# Designing a minibinder for phosphopantetheine adenylyltransferase

The target is phosphopantetheine adenylyltransferase from an Actinomycetes bacterium.

Target sequence: MKILIPGSFDPPTNGHIDVINRCSDIFSDIVVGVVVNPSKDSLFSPDERSSILEEIYSNKSNVTVESFEGLLVDFATSQSVDAIVKGLRAMTDFDYEFQMAQANSTLKGFETIFIPSSPEYGYLSSSMVKEIHSYGGDISSLVPKNVLEKMKNV

Starting binder sequence: SEKLRELNKAMIKIMKIGIEDFYNLVKAGKLKEALDYGWFVYAQASALFLRIRRAYKQGGASDEDFEEAKEILENFKKEVEELQKKLEEIEKNS

All structures and binding outcomes here are computed predictions, not experimental measurements.

## The binder's first helix and its surroundings

Q: The starting binder is the first reference. Its Leu7, in helix 1, rests against target Met1, Glu111 and Ile113. What happens to affinity with Leu7Glu?

A: Predicted affinity falls, so the reference stays. Glu7 still touches Met1 and Ile113 but leaves Glu111. A carboxylate is probably ill suited to hydrophobic neighbours and a nearby acid.

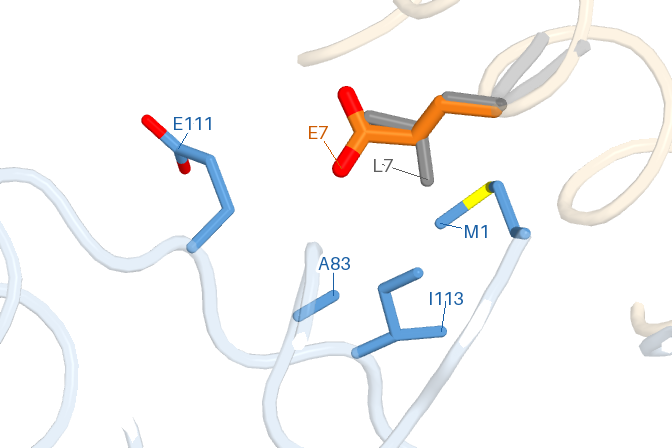
Leu7Glu, with the old side chain gray, the new one orange, and target Met1, Ala83, Glu111 and Ile113 blue. Dashes in these pictures mark polar contacts in a single prediction; only those that persist from model to model count as bonds in the text.

Q: Binder Glu6 grazes target Met1, Ile17 meets target Arg22 and Ile26, and Phe40, in helix 2, covers target Leu88, Arg89, Ala90 and Pro116. Is combining Glu6Leu, Ile17Glu and Phe40Leu harmful or helpful?

A: Very harmful, the prediction suggests, and the set is dropped. No reliable bound arrangement emerges. Disturbing two hydrophobic contacts may be responsible, but no single mutation can be blamed.

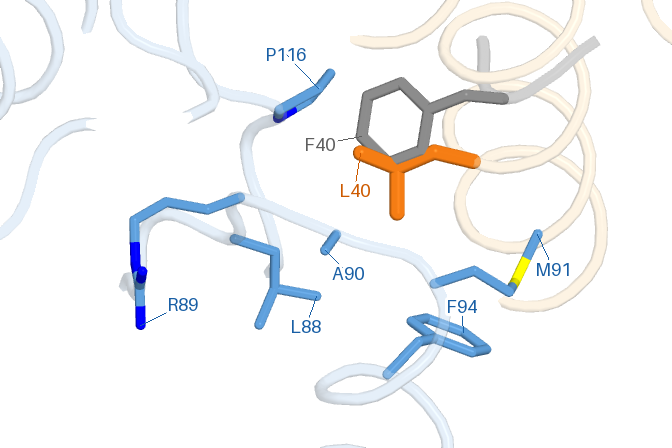
Phe40Leu, with target Leu88, Arg89, Ala90 and Pro116.

Q: What would you expect from Glu6Gln alone, where the binder only brushes target Met1?

A: Expect roughly unchanged binding, and the same reference. Gln6 brushes Met1 just as lightly, so the charge here seems to matter little.

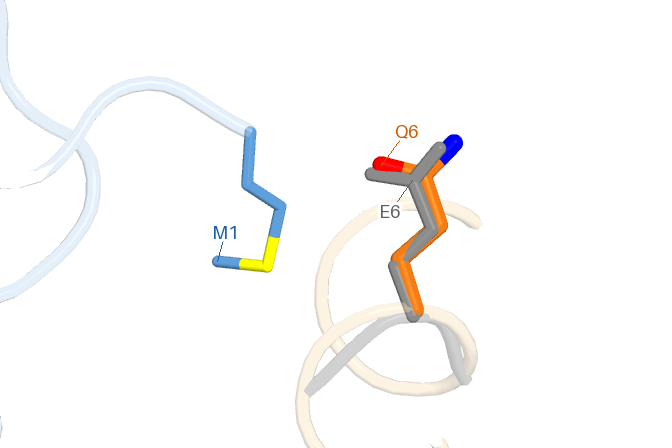
Glu6Gln, with target Met1.

## The target's Pro119 loop and the strand leading into it

Q: Binder Tyr37, in helix 2, hydrogen-bonds to the backbone of target Ser117 and leans on Pro119 in the same loop. What happens to affinity with Tyr37Met?

A: Predicted affinity falls sharply, and Tyr37 stays. Met37 keeps the Pro119 contact without the hydrogen bond, and binder Phe40 loses target Pro116. The loop probably favors a hydrogen-bonding partner here.

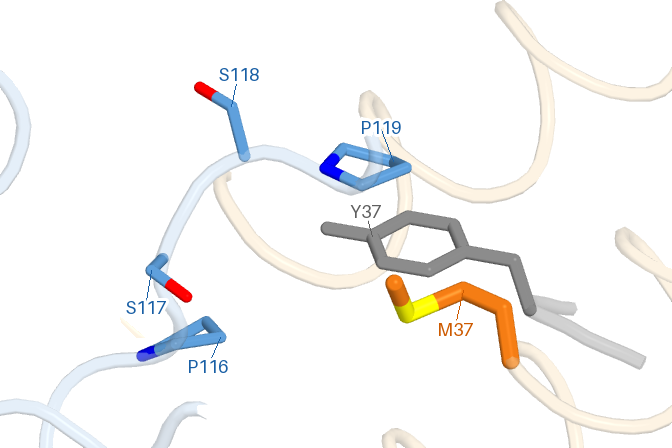
Tyr37Met, with target Pro116, Ser117, Ser118 and Pro119.

Q: Binder Gly18, in helix 1, scarcely reaches target Pro116. Is Gly18Val harmful or helpful?

A: Harmful, as modelled, so Gly18 stays. Val18 sits against Pro116, but binder Tyr37 loses its bond to target Ser117, and binder Phe40 loses target Arg89. The added bulk may push these partners apart.

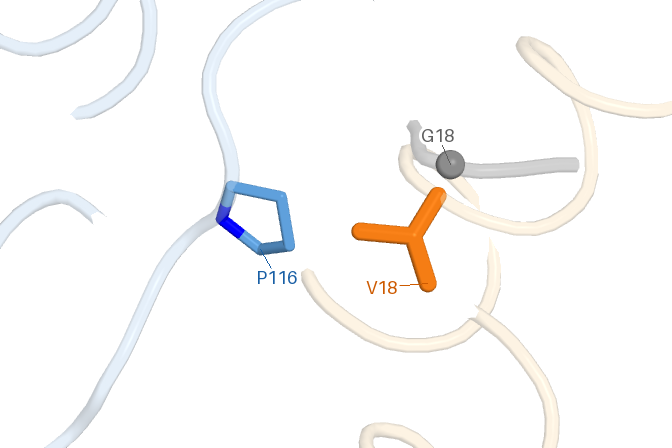
Gly18Val, with target Pro116.

Q: Binder Arg51, in helix 2, forms a salt bridge with target Glu111 and a hydrogen bond to the target's Thr112 backbone. Binder Asn24 and Glu81, in helices 1 and 3, make no lasting target contact. What would you expect from Asn24Glu, Arg51Tyr and Glu81Lys together?

A: Expect weaker binding; none is kept. Glu24 and Lys81 remain off the interface. Tyr51 keeps the backbone bond and touches Glu111, but cannot pair with its charge. Binder Met11 gains target Ile113, binder Phe40 and Ala43 gain target Met91, and binder Lys13 loses target Ile26. The missing salt bridge is a plausible cause, though this trial does not isolate it.

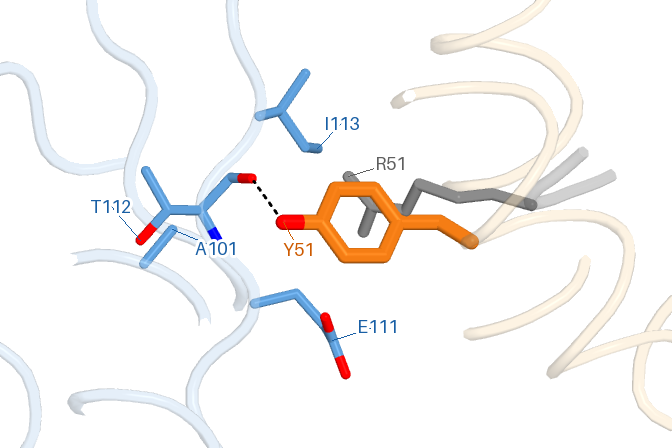
Arg51Tyr, with target Glu111, Thr112 and Ile113.

## The face formed by binder helices 1 and 2

Q: Binder Leu7 touches target Met1, Glu111 and Ile113. Binder Asp21 pairs with target Arg22 and touches Pro119, while binder Gln44 bonds to the target's Phe114 backbone and touches Pro116. What happens to affinity with Leu7Val, Asp21Asn and Gln44Arg?

A: Computed affinity falls steeply, and the reference stands. The binder cannot be placed with confidence. A shorter side chain at 7, a lost charge at 21 and a bulky cation at 44 could each contribute.

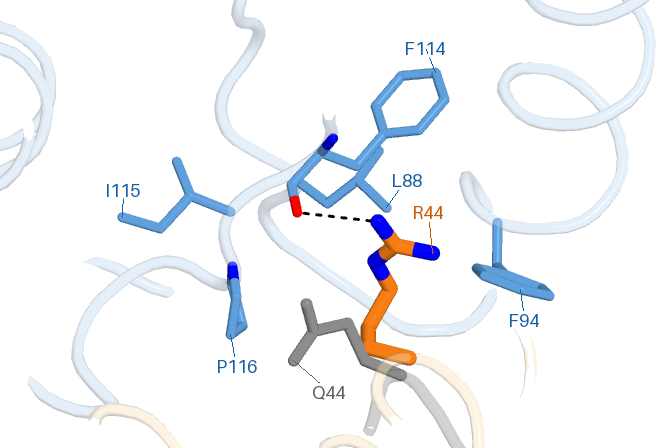
Gln44Arg, with target Leu88, Phe94, Phe114 and Pro116.

Q: Binder Ala10 lies against target Phe27, and binder Leu7 and Gln44 have the contacts just described. Is combining Leu7Tyr, Ala10Trp and Gln44Met harmful or helpful?

A: Very harmful in the prediction, so all are discarded. Tyr7 keeps target Met1 and Ile113 and hydrogen-bonds to Glu111. Trp10 spans target Met1, Ile26 and Phe27. Met44 trades the backbone bond for packing against target Leu88, Phe94, Phe114, Ile115 and Pro116. These richer contacts do not explain the loss.

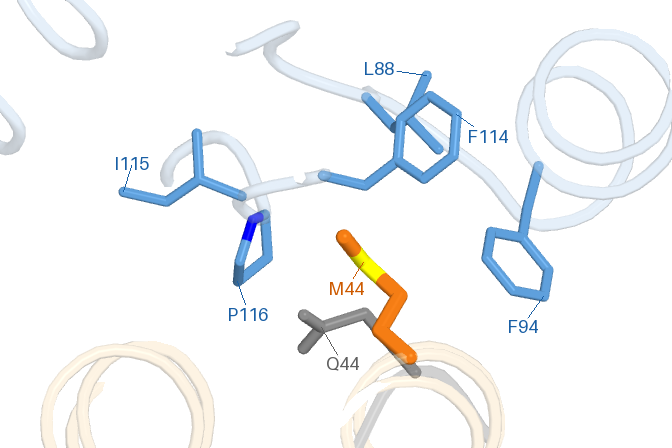
Gln44Met, with target Leu88, Phe94, Phe114 and Pro116.

Q: Binder Tyr37 engages target Ser117 and Pro119. What would you expect from Tyr37Arg?

A: Expect about the same binding, with Tyr37 retained. Arg37 preserves both the backbone bond and the proline contact. Binder Phe40 loses target Pro116 but, along with Ala43, gains target Met91. A long hydrogen-bond donor can apparently stand in for tyrosine.

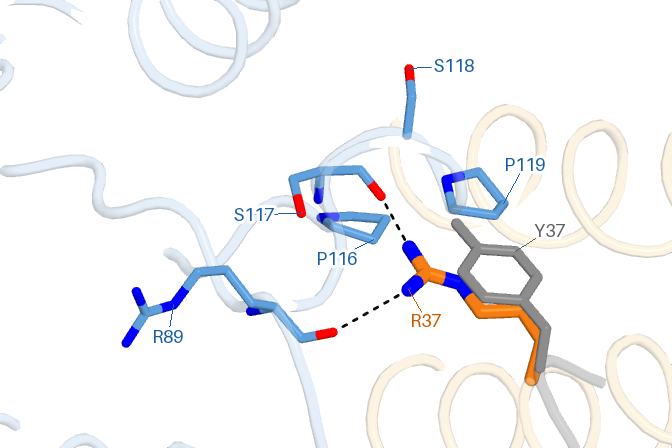
Tyr37Arg, with target Arg89, Ser117 and Pro119.

Q: Binder Glu6 only skims target Met1. What happens to affinity with Glu6Phe?

A: Predicted affinity holds steady, and Glu6 remains. Phe6 settles against target Met1 and Phe27, while binder Lys13 loses target Ile26. Extra hydrophobic surface here seems to bring no net benefit.

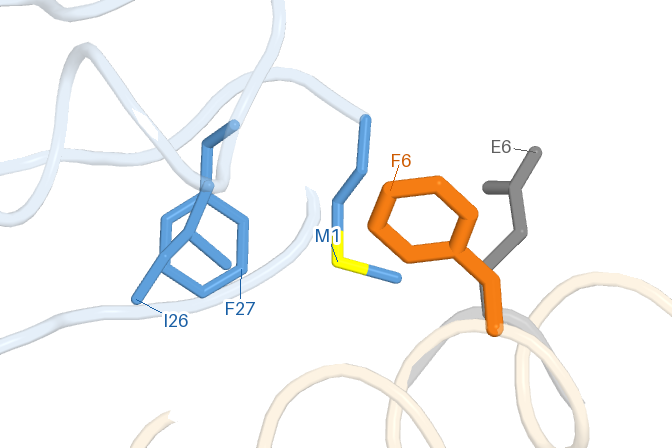
Glu6Phe, with target Met1, Ile26 and Phe27.

Q: Is Tyr37Ala, which trims the binder side chain contacting target Ser117 and Pro119, harmful or helpful?

A: Harmful, by prediction, and it is not kept. Ala37 has no stable target contact, and binder Phe40 loses target Pro116. This again suggests that the Ser117 bond matters, although the contacts do not explain why methionine fares worse than alanine.

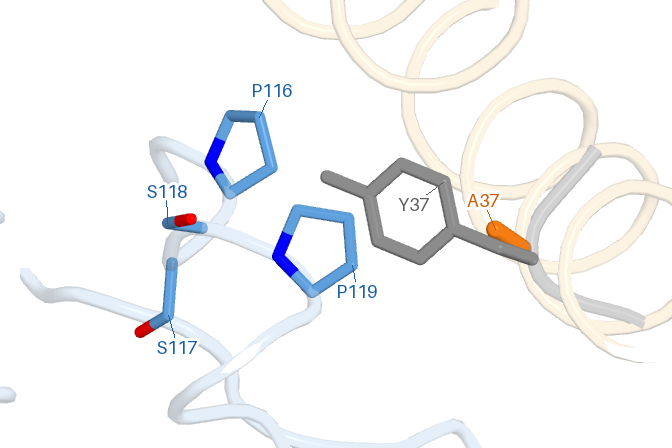
Tyr37Ala, with target Pro116, Ser117, Ser118 and Pro119.

## The target's strands and neighbouring helices

Q: Binder Tyr23 and Lys32 have no steady target partner, while Arg51 engages target Glu111 and the Thr112 backbone. What would you expect from Tyr23Arg, Lys32Arg and Arg51Lys together?

A: Expect stronger binding, probably. This design becomes the reference. Lys51 keeps the salt bridge without the backbone bond, and Arg23 and Arg32 stay off the interface. Binder Met11 gains target Ile113 and binder Ile14 gains target Phe27, while binder Lys13 loses target Ile26. The backbone bond looks dispensable, but no one mutation can take the credit.

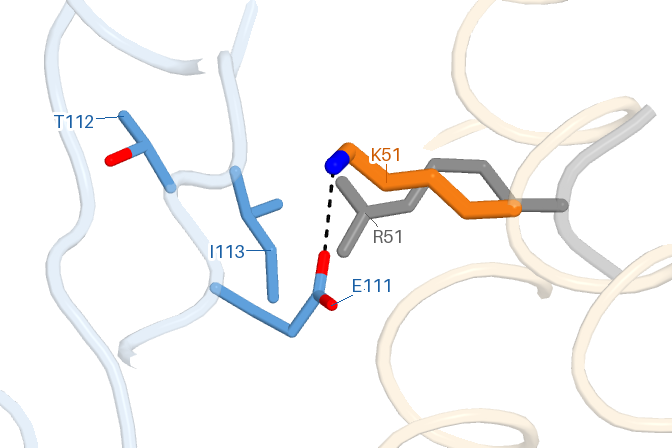
Arg51Lys, with target Glu111, Thr112 and Ile113.

Q: In the new reference, binder Ile17 rests on Arg22 and Ile26 of a target helix. What happens to affinity with Ile17Gln?

A: Modelled affinity falls, so Ile17 stays. Gln17 touches only Ile26, and binder Glu6 loses a hydrogen bond to the target's Met1 backbone. A polar amide probably fits poorly against Ile26 and the nonpolar stem of Arg22.

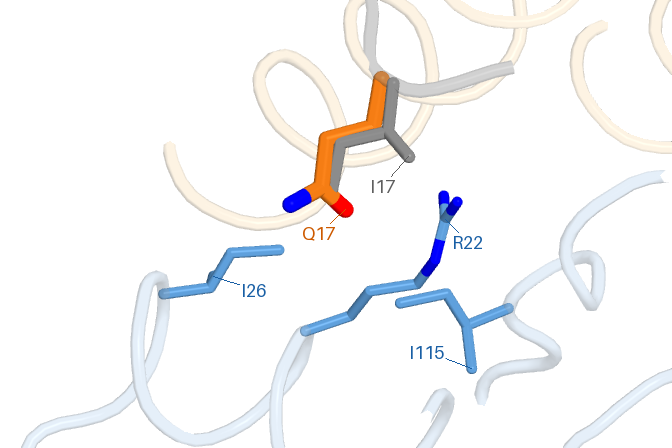
Ile17Gln, with target Arg22, Ile26 and Ile115.

Q: Binder Leu7 touches target Met1, Glu111 and Ile113. Binder Gln44 now meets target Leu88 as well as Pro116 and the Phe114 backbone, and binder Ala47 meets target Phe98. Is combining Leu7Val, Gln44Arg and Ala47His harmful or helpful?

A: Very harmful, as computed, and the reference holds. Val7 keeps only Met1, Arg44 contacts target Leu88 and Phe94 without the backbone bond, and His47 hardly reaches Phe98. Binder Ile14 also loses target Phe27. Thinner packing and a charge among hydrophobic residues are likely causes, which this trial cannot separate.

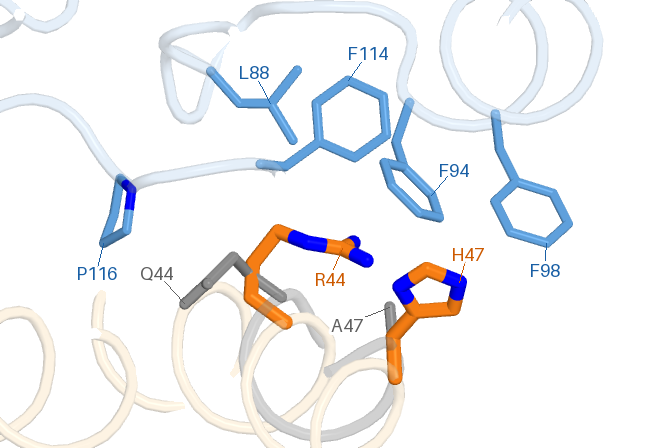
Gln44Arg and Ala47His, with target Leu88, Phe94 and Phe98.

Q: What would you expect from Gln44Ile alone, replacing the binder amide that touches target Leu88 and Pro116 and bonds to the Phe114 backbone?

A: Expect stronger binding; Ile44 joins the reference. It nestles among target Leu88, Phe94, Phe114 and Pro116. Binder Lys51 gains target Ile113, while binder Ile14 loses target Phe27. Filling this hydrophobic patch seems worth more than the lost hydrogen bond, hinting that Met44's earlier result may owe much to its companion mutations.

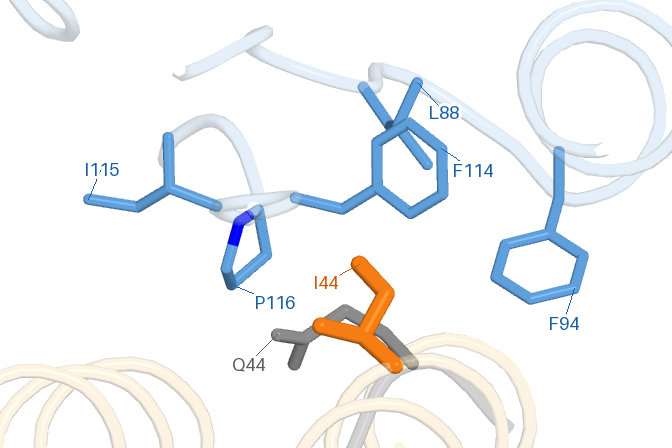
Gln44Ile, with target Leu88, Phe94, Phe114 and Pro116.

Q: Binder Ile17 still contacts target Arg22 and Ile26. What happens to affinity with Ile17Leu?

A: Predicted affinity holds about steady, and the reference keeps Ile17. Leu17 retains Arg22 but loses Ile26. Set beside the glutamine trial, this suggests that hydrophobicity matters more here than exact shape.

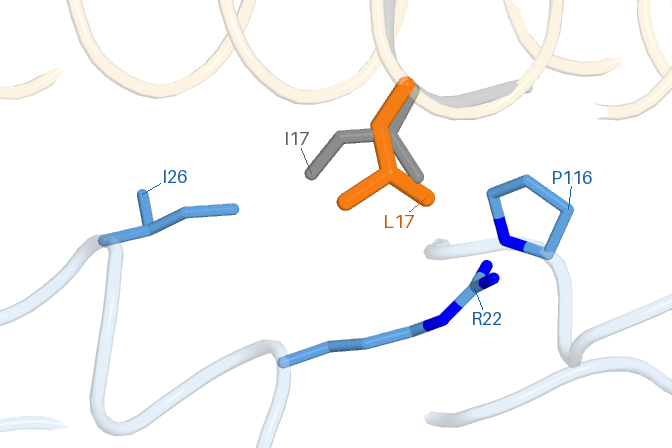
Ile17Leu, with target Arg22, Ile26 and Pro116.

## The whole interface

The best design carries Tyr23Arg, Lys32Arg, Gln44Ile and Arg51Lys. It is predicted to bind far better than the starting binder, with a confidently modelled interface.

Final binder sequence: SEKLRELNKAMIKIMKIGIEDFRNLVKAGKLREALDYGWFVYAIASALFLKIRRAYKQGGASDEDFEEAKEILENFKKEVEELQKKLEEIEKNS

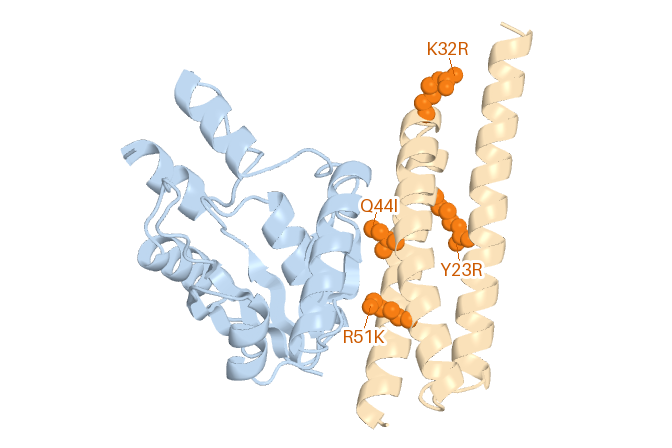
The final complex, with the target pale blue, the binder pale orange and side chains that differ from the start as orange spheres.

On binder helix 2, the predictions favor isoleucine at 44 for the hydrophobic patch around target Phe94, a long hydrogen-bond donor at 37 for the target's Ser117 backbone, and probably a positive charge at 51 beside target Glu111. On helix 1, they favor leucine at 7, isoleucine or leucine at 17, and glycine over valine at 18, while position 6 is tolerant. Binder Phe40's packing and Asp21's salt bridge to target Arg22 persist, though neither is mutated alone.

The predictions argue against an acid at binder position 7, a polar residue at 17, added bulk at 18 and loss of the donor at 37. Arginine at 44 is suspect too, although it appears only in combinations. Above all, they favor matching each side chain to the local chemistry over simply adding contacts.